# Side-chain replacements in a minibinder for Bromodomain-containing factor 1

The target is Bromodomain-containing factor 1 from Saccharomycetales.

Target sequence: AMGAPKPPQEPDMNNLPENPIPQHQAKFVLNTIKAVKRNREAVPFLHPVDTVKLNVPFYYNYIPRPMDLSTIERKINLKAYEDVSQVVDDFNLMVKNCKKFNGEAAGISKMATNIQAQFEKLMVKVPPKELPAGTNVA

Starting minibinder: MEGLSEEEEEEEEEELREARRRFLFYVIRQMIEAAIEEVREEGNEEAARDAVEWLREEREMFRRDDGIPFD

Structure prediction before any mutation:
């Protein structure tokens, strides 16, 4: 079967932001991703979809920008995000990709919805970019 | 996808359905492997019982997915 090529791994190391998420926010979102990874329902989302192993060569025709929890974690660690909203966007993309490929009613799409709800609940407590003690960033 | 004949659209939909079935089997395999690893790490009968019950609940969740035959 014919399929679009696998997109490049993220992040693009030649295009990292000059002003990444401050360390206190980065630590928070990293811990949030790690907490989601411990959820049994996160198991299908721990690693990128392996299109060769699954024998789904046309996956990237439907899903031009794949996303998974390991990639989000790597992007946090490599300082590829410049705002916590971008972490949220990638998480939502992961869920949207799952629903697009598998269908909204599929069991795996329910699992995606469940971990999304967990993620959203945890993110309510994300600290602001500027700390209340009057901290100025360099 | 624009300009596809009716026959070509039906073939693509069948390929997608088959791919979704392979995705389902892959997900089930991942869940089984995770359950086995959890039992191995915890090394007790309660962990084994919990893992079996988790797999049973997940199988019920997938039972109605597009008439998959192994439900």
């Amino acid at each position: 079967a014919m399929g679009a090529p696998k997109p490049p791994q993220e992040p693009d190391m030649n295009n990292l932001p000059e002003n990444p998420i401050p360390q206190h926010q980065a630590k928070f979102v990293l811990n949030t991703i790690k907490a989601v990874k411990r959820n049994r329902e996160a198991v299908p989302f721990l690693h990128p979809v392996d299109t060769v192993k699954l024998n789904v060569p046309f996956y990237y025709n439907y899903i031009p920008r794949p996303m998974d929890l390991s990639t989000i974690e790597r992007k946090i660690n490599l300082k590829a995000y410049e705002d916590v909203s971008q972490v949220v966007d990638d998480f939502n993309l992961m869920v949207k990709n799952c629903k697009k490929f598998n269908g909204e009613a599929a069991g795996i799409s329910k699992m995606a919805t469940n971990i999304q709800a967990q993620f959203e609940k945890l993110m309510v407590k994300v600290p602001p970019k500027e700390l209340p003690a009057g901290t100025n960033v360099a | 996808m624009e300009g596809l004949s009716e026959e070509e659209e039906e073939e693509e939909e069948e390929e997608l359905r088959e791919a979704r079935r392979r995705f389902l089997f892959y997900v089930i395999r991942q869940m089984i492997e995770a359950a086995i690893e959890e039992v191995r790490e915890e090394g007790n009968e309660e962990a084994a019982r919990d893992a079996v019950e988790w797999l049973r609940e997940e199988r019920e969740m997938f039972r109605r997915d597009d008439g998959i035959p192994f439900d």

All structures and outcomes here are computational predictions, with no experimental check.

## V27Y

Q: The starting binder is the first reference, meaning the best design so far. What does V27Y, in its helix 1, do?

A: Computed binding goes down. V27 packs against the target's P44 and I108, whereas the tyrosine design cannot be placed reliably. The large ring may not fit this hydrophobic spot.

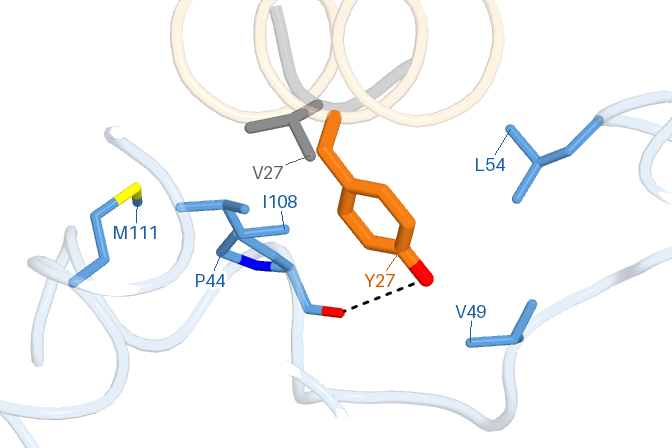
V27Y near target P44, L54 and I108, with the old side chain gray, the new one orange and target residues blue. Here and below, any dashes link polar atoms that lie close in one sampled model; a bond that most other predictions lack is treated as absent in the text.

## A19L

Q: How does A19L, also in helix 1, compare with the reference?

A: The replacement is predicted to be damaging. A19 sits against the target's V56, F58 and F101, and with leucine the binder's position becomes uncertain. Leucine suits such neighbors chemically, so lack of room is the likelier problem.

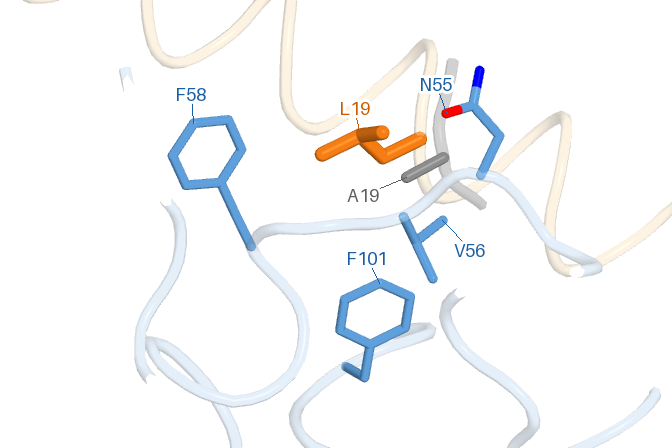
A19L with target N55, V56, F58 and F101.

## E15D, A19V and V27Y

Q: What happens when E15D, A19V and V27Y enter helix 1 together?

A: The modelled interaction gets weaker, and no dependable binding arrangement emerges. The design shortens E15, which lies against target F58, and adds bulk at positions 19 and 27. V27Y is unfavorable alone, so the other replacements cannot be judged here.

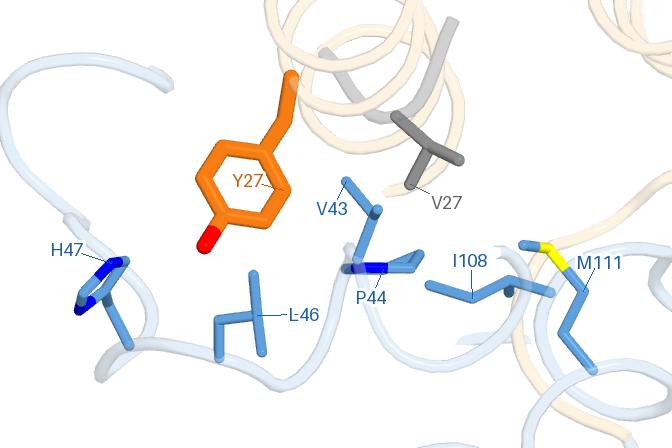
V27Y, overlaid on the reference pose, near target V43, P44 and I108.

## R20G, F23Y and E38D

Q: What follows from combining R20G, F23Y and E38D in helix 1?

A: Predicted affinity decreases, and the docking is uncertain. In the reference, R20 hydrogen-bonds to the backbone of target F101, F23 nestles among target V49, L54, Y59 and F101, and E38 forms a salt bridge with target R40. Removing the arginine side chain, adding a hydroxyl or shortening the acid could each be responsible.

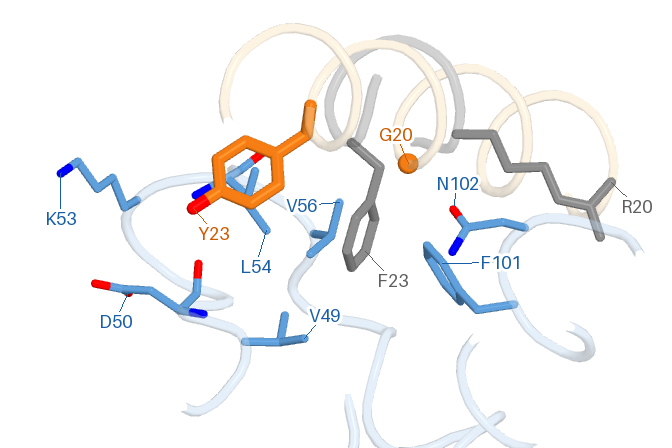
F23Y and R20G, overlaid on the reference pose, near target V49, L54, F101 and N102.

## E12A, F23T and E58K

Q: How does a design fare with E12A and F23T in helix 1 and E58K in helix 2?

A: Computed binding goes up, and this design becomes the reference. Position 12 has no lasting target contact either way. T23 gives up the phenylalanine's packing and only grazes target L54, F101 and N102. K58 turns a like-charge encounter with target E41 into a salt bridge, a plausible source of the gain, although no design tests it alone.

Elsewhere, binder D50 gains a salt bridge with target R40 and W54 a hydrogen bond to target E41, while R64 approaches the similarly charged target K110. V27 loses target I108, and D65 loses target A106 and G107.

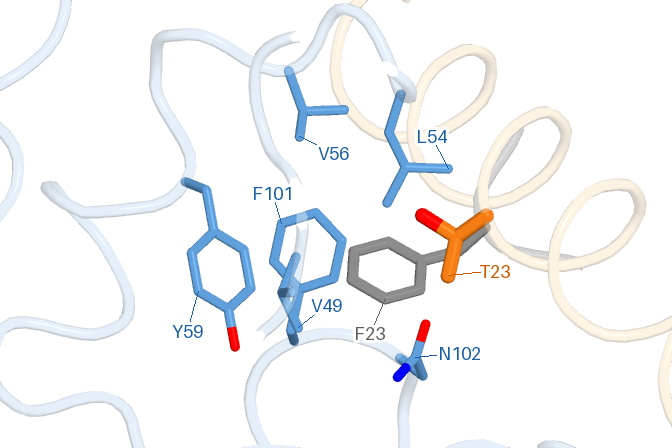
F23T with target V49, L54, Y59, F101 and N102.

## A35R

Q: What does the helix 1 replacement A35R do to this reference?

A: Predicted affinity decreases sharply. A35 has no regular target contact, yet the arginine design cannot be docked with confidence. A long, positive side chain may be unwelcome so near target R40.

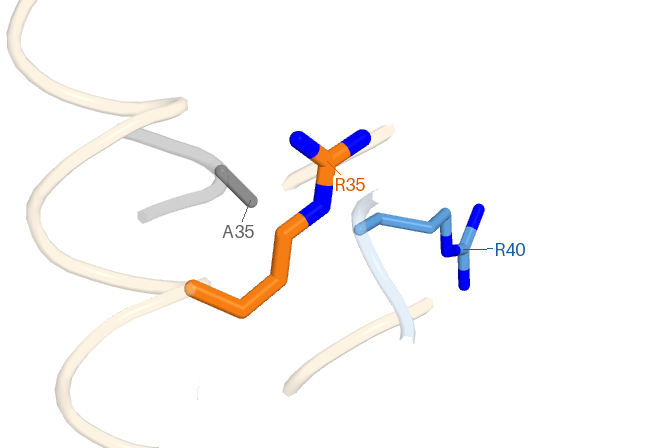
A35R beside target R40.

## E38A

Q: What is the effect of E38A in helix 1?

A: The modelled interaction gets weaker. Alanine cannot keep E38's salt bridge with target R40, which suggests that the charge pair matters. Binder V27 regains target I108, but D65 loses a salt bridge with target K110, and D66 loses its contacts with target A106 and G107.

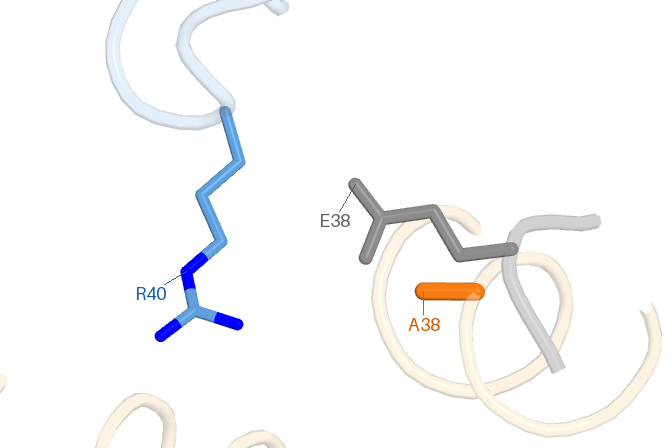
E38A beside target R40.

## F62Y

Q: How does the binder respond to F62Y in helix 2?

A: Computed binding goes down steeply. F62 rests on target G107, and the tyrosine design finds no trustworthy placement. A glycine lets a ring come close to the target's helix, perhaps leaving neither room nor a partner for an added hydroxyl.

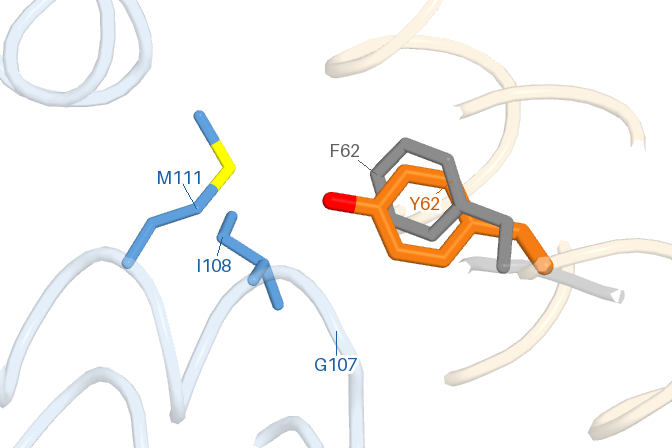
F62Y with target G107, I108 and M111.

## E15W

Q: What comes of E15W in helix 1?

A: This replacement is predicted to be damaging. E15 lies against target F58, while tryptophan reaches target V56 and Y62 as well. However, binder A19 loses its contact with F58. The bulky ring may disturb neighboring packing, so wider contact need not mean a better fit.

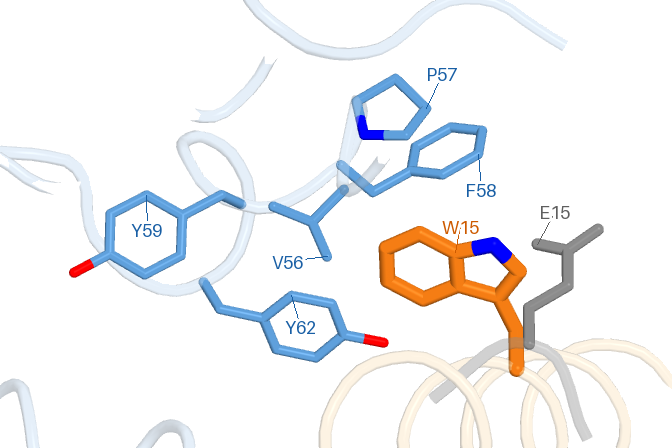
E15W with target V56, F58 and Y62.

## M31I

Q: How does M31I, in helix 1, compare with the reference?

A: Predicted affinity increases, making this design the new reference. Both side chains pack against target M111, and with isoleucine, binder V27 recovers its contact with target I108. A branched side chain, shorter than methionine, may let this part of the helix settle more snugly.

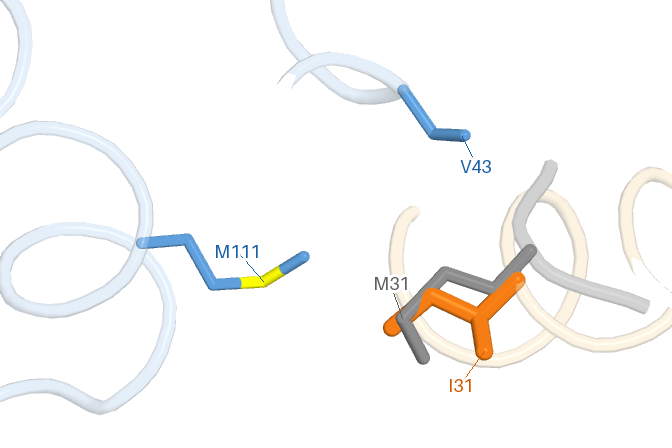
M31I with target V43 and M111.

## R20E, V27A and Q30N

Q: What results from R20E, V27A and Q30N together in helix 1?

A: The modelled interaction gets much weaker, with no reliable position for the binder. Glutamate cannot donate R20's hydrogen bonds to the backbone of target K100 and F101. Alanine offers less than V27 to target P44 and I108, and asparagine shortens Q30, which only brushes target V43 and P44. Their separate effects are unknown.

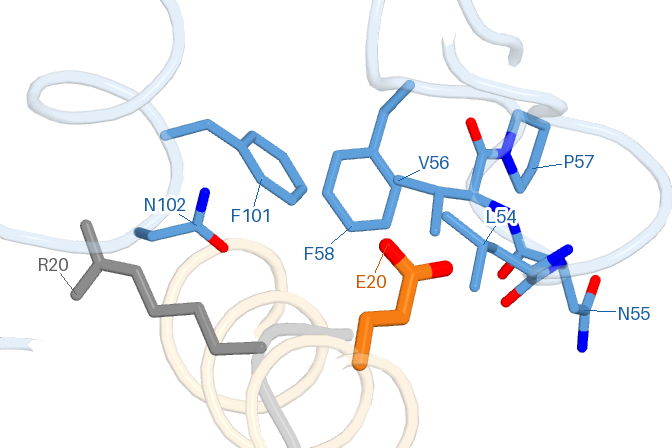
R20E, overlaid on the reference pose, near target L54, V56, F101 and N102.

## D65N

Q: What does D65N do in helix 2?

A: It is predicted to be advantageous and is carried into the reference. D65 forms a salt bridge with target K110. N65 instead hydrogen-bonds to the backbone of target A105 and packs on G107, while binder M61 gains contact with K110. The amide can donate a hydrogen bond where aspartate cannot, which may outweigh the lost charge pair.

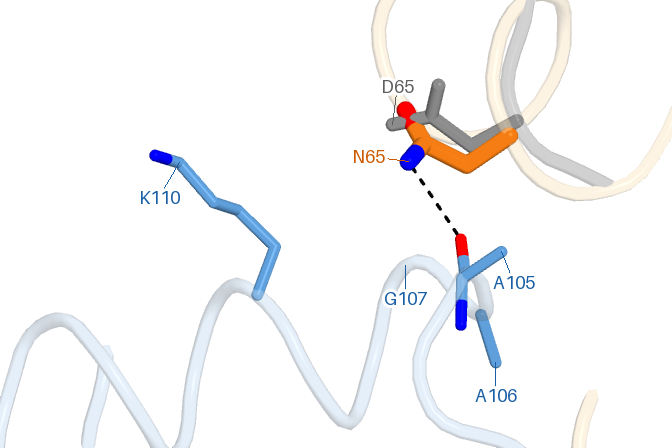
D65N with target A105, A106, G107 and K110.

## L16S, V27I and D50N

Q: How does a design with L16S and V27I in helix 1 and D50N in helix 2 fare?

A: Computed binding goes down by a wide margin. Serine loses L16's packing against target Y62 and F101, and N50 keeps a hydrogen bond to target R40 in place of a salt bridge. Binder R20 also loses its bond to the target's K100 backbone. I27 retains valine's partners, target P44 and I108, so the other replacements are likelier culprits, though none is isolated.

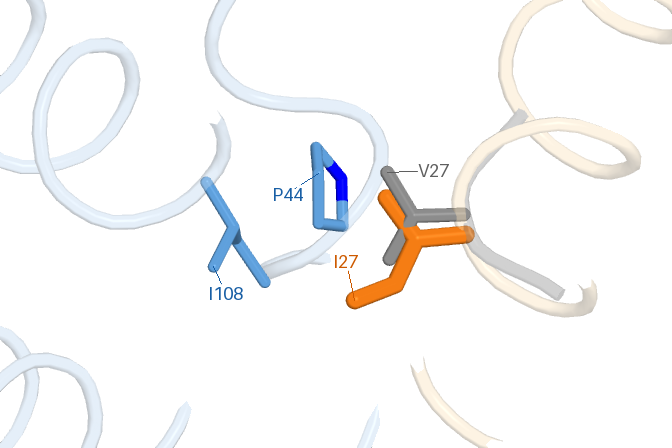
V27I with target P44 and I108.

## K58R

Q: What happens with K58R in helix 2?

A: Predicted affinity decreases greatly. Lysine and arginine both form a salt bridge with target E41, so the contacts do not explain the drop. Keeping the charge is apparently not enough.

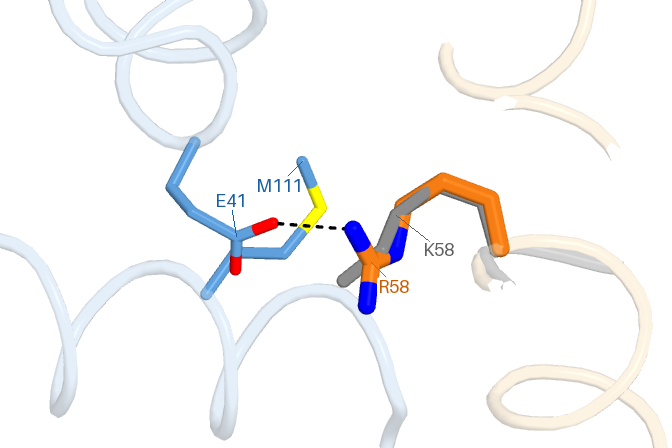
K58R with target E41 and M111.

## A35R with I31 and N65

Q: What does A35R do in helix 1 now that the reference includes M31I and D65N?

A: Again, it is predicted to be very damaging. Where alanine makes no lasting contact, R35 presses against target R40, bringing positive charges together. This supports repulsion as an explanation for both A35R designs.

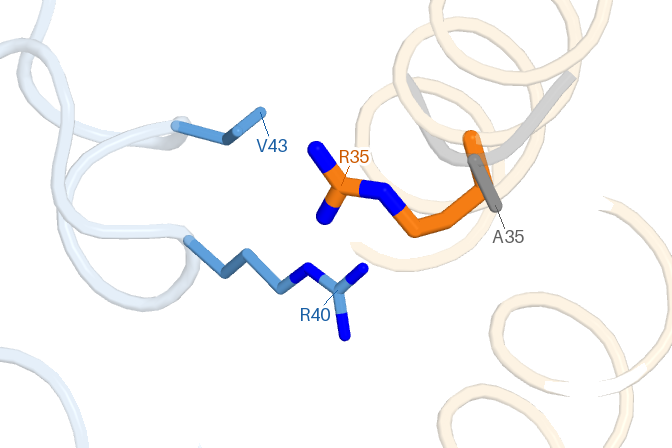
A35R with target R40 and V43.

## I31L

Q: What is the effect of I31L in helix 1?

A: The replacement is predicted to be tolerated, with about the same result, so the reference keeps I31. Leucine retains the contact with target M111 and adds target V43 and P44, without a clear benefit. Either branched side chain seems to suit this hydrophobic patch.

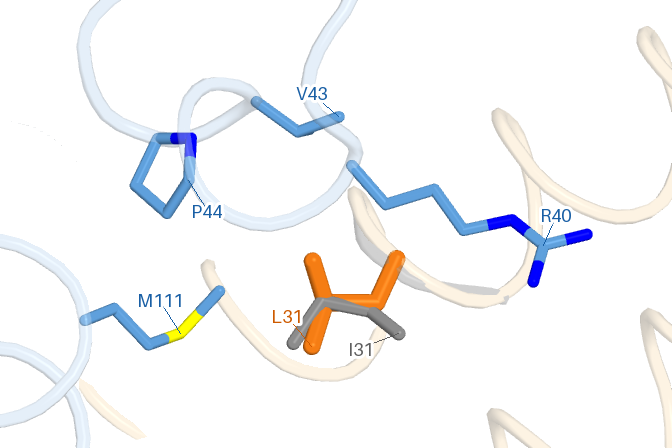
I31L with target R40, V43, P44 and M111.

## E14R

Q: How does the charge reversal E14R in helix 1 turn out?

A: Computed binding stays about level, and the reference stands. Neither side chain makes a persistent target contact, which probably explains why the charge matters little here.

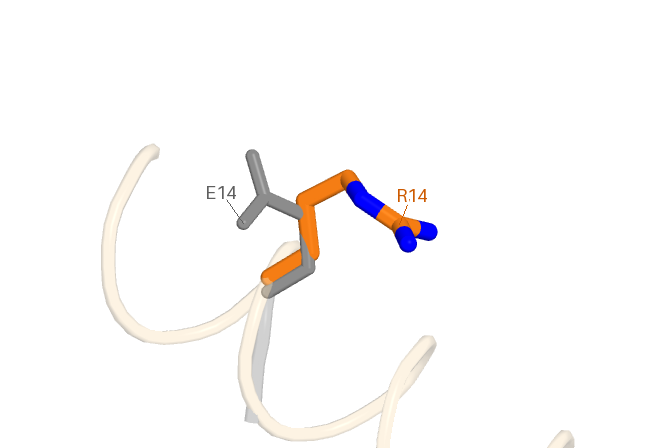
E14R, with no target residue close enough to draw.

## A19G

Q: What does A19G do in helix 1?

A: The modelled interaction is essentially unchanged, and A19 stays. Alanine packs against target V56 and F58, whereas glycine only skims them and F101. Taken with A19L, this suggests that staying small matters more here than the methyl group's packing.

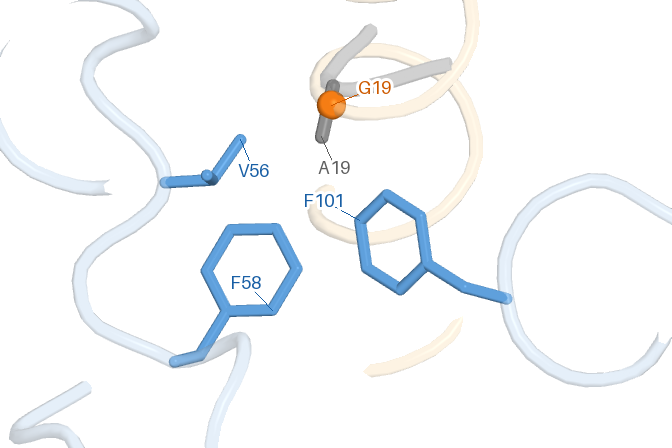
A19G with target V56, F58 and F101.

## The final design

The best design overall carries E12A, F23T, M31I, E58K and D65N. Its interface is modelled with confidence, and its predicted binding is far better than the starting binder's.

Final sequence: MEGLSEEEEEEAEEELREARRRTLFYVIRQIIEAAIEEVREEGNEEAARDAVEWLREKREMFRRNDGIPFD

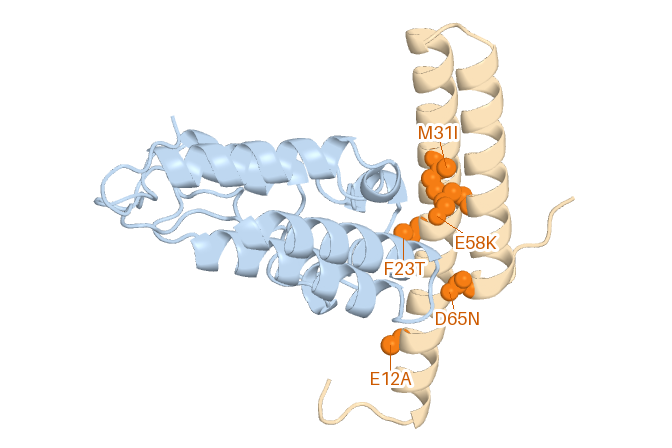
The final complex, with the target pale blue, the binder pale orange and side chains that differ from the start as orange spheres.

## What this target wants from a binder

Along helix 1, the predictions favor closely fitted side chains: alanine or glycine at 19 against target V56 and F58, valine at 27 against target P44 and I108, and isoleucine or leucine at 31 against target M111. The best design also packs L16 against target Y62 and F101, and uses R20 and R22 to hydrogen-bond to the target's backbone, although none of these is tested alone. Position 23 can do without an aromatic ring, at least alongside E12A and E58K.

Around target R40 and E41, the predictions favor complementary charges: binder E38 and D50 for R40, and lysine at 58 for E41. Near target G107, they favor phenylalanine at 62 and asparagine at 65, with binder M61 and D66 adding contacts.

The replacements to avoid, on these predictions, are tryptophan at 15, leucine at 19, tyrosine at 27 or 62, alanine at 38, and arginine at 35 or 58. Fit and charge pairing appear to matter more than simply touching more of the target.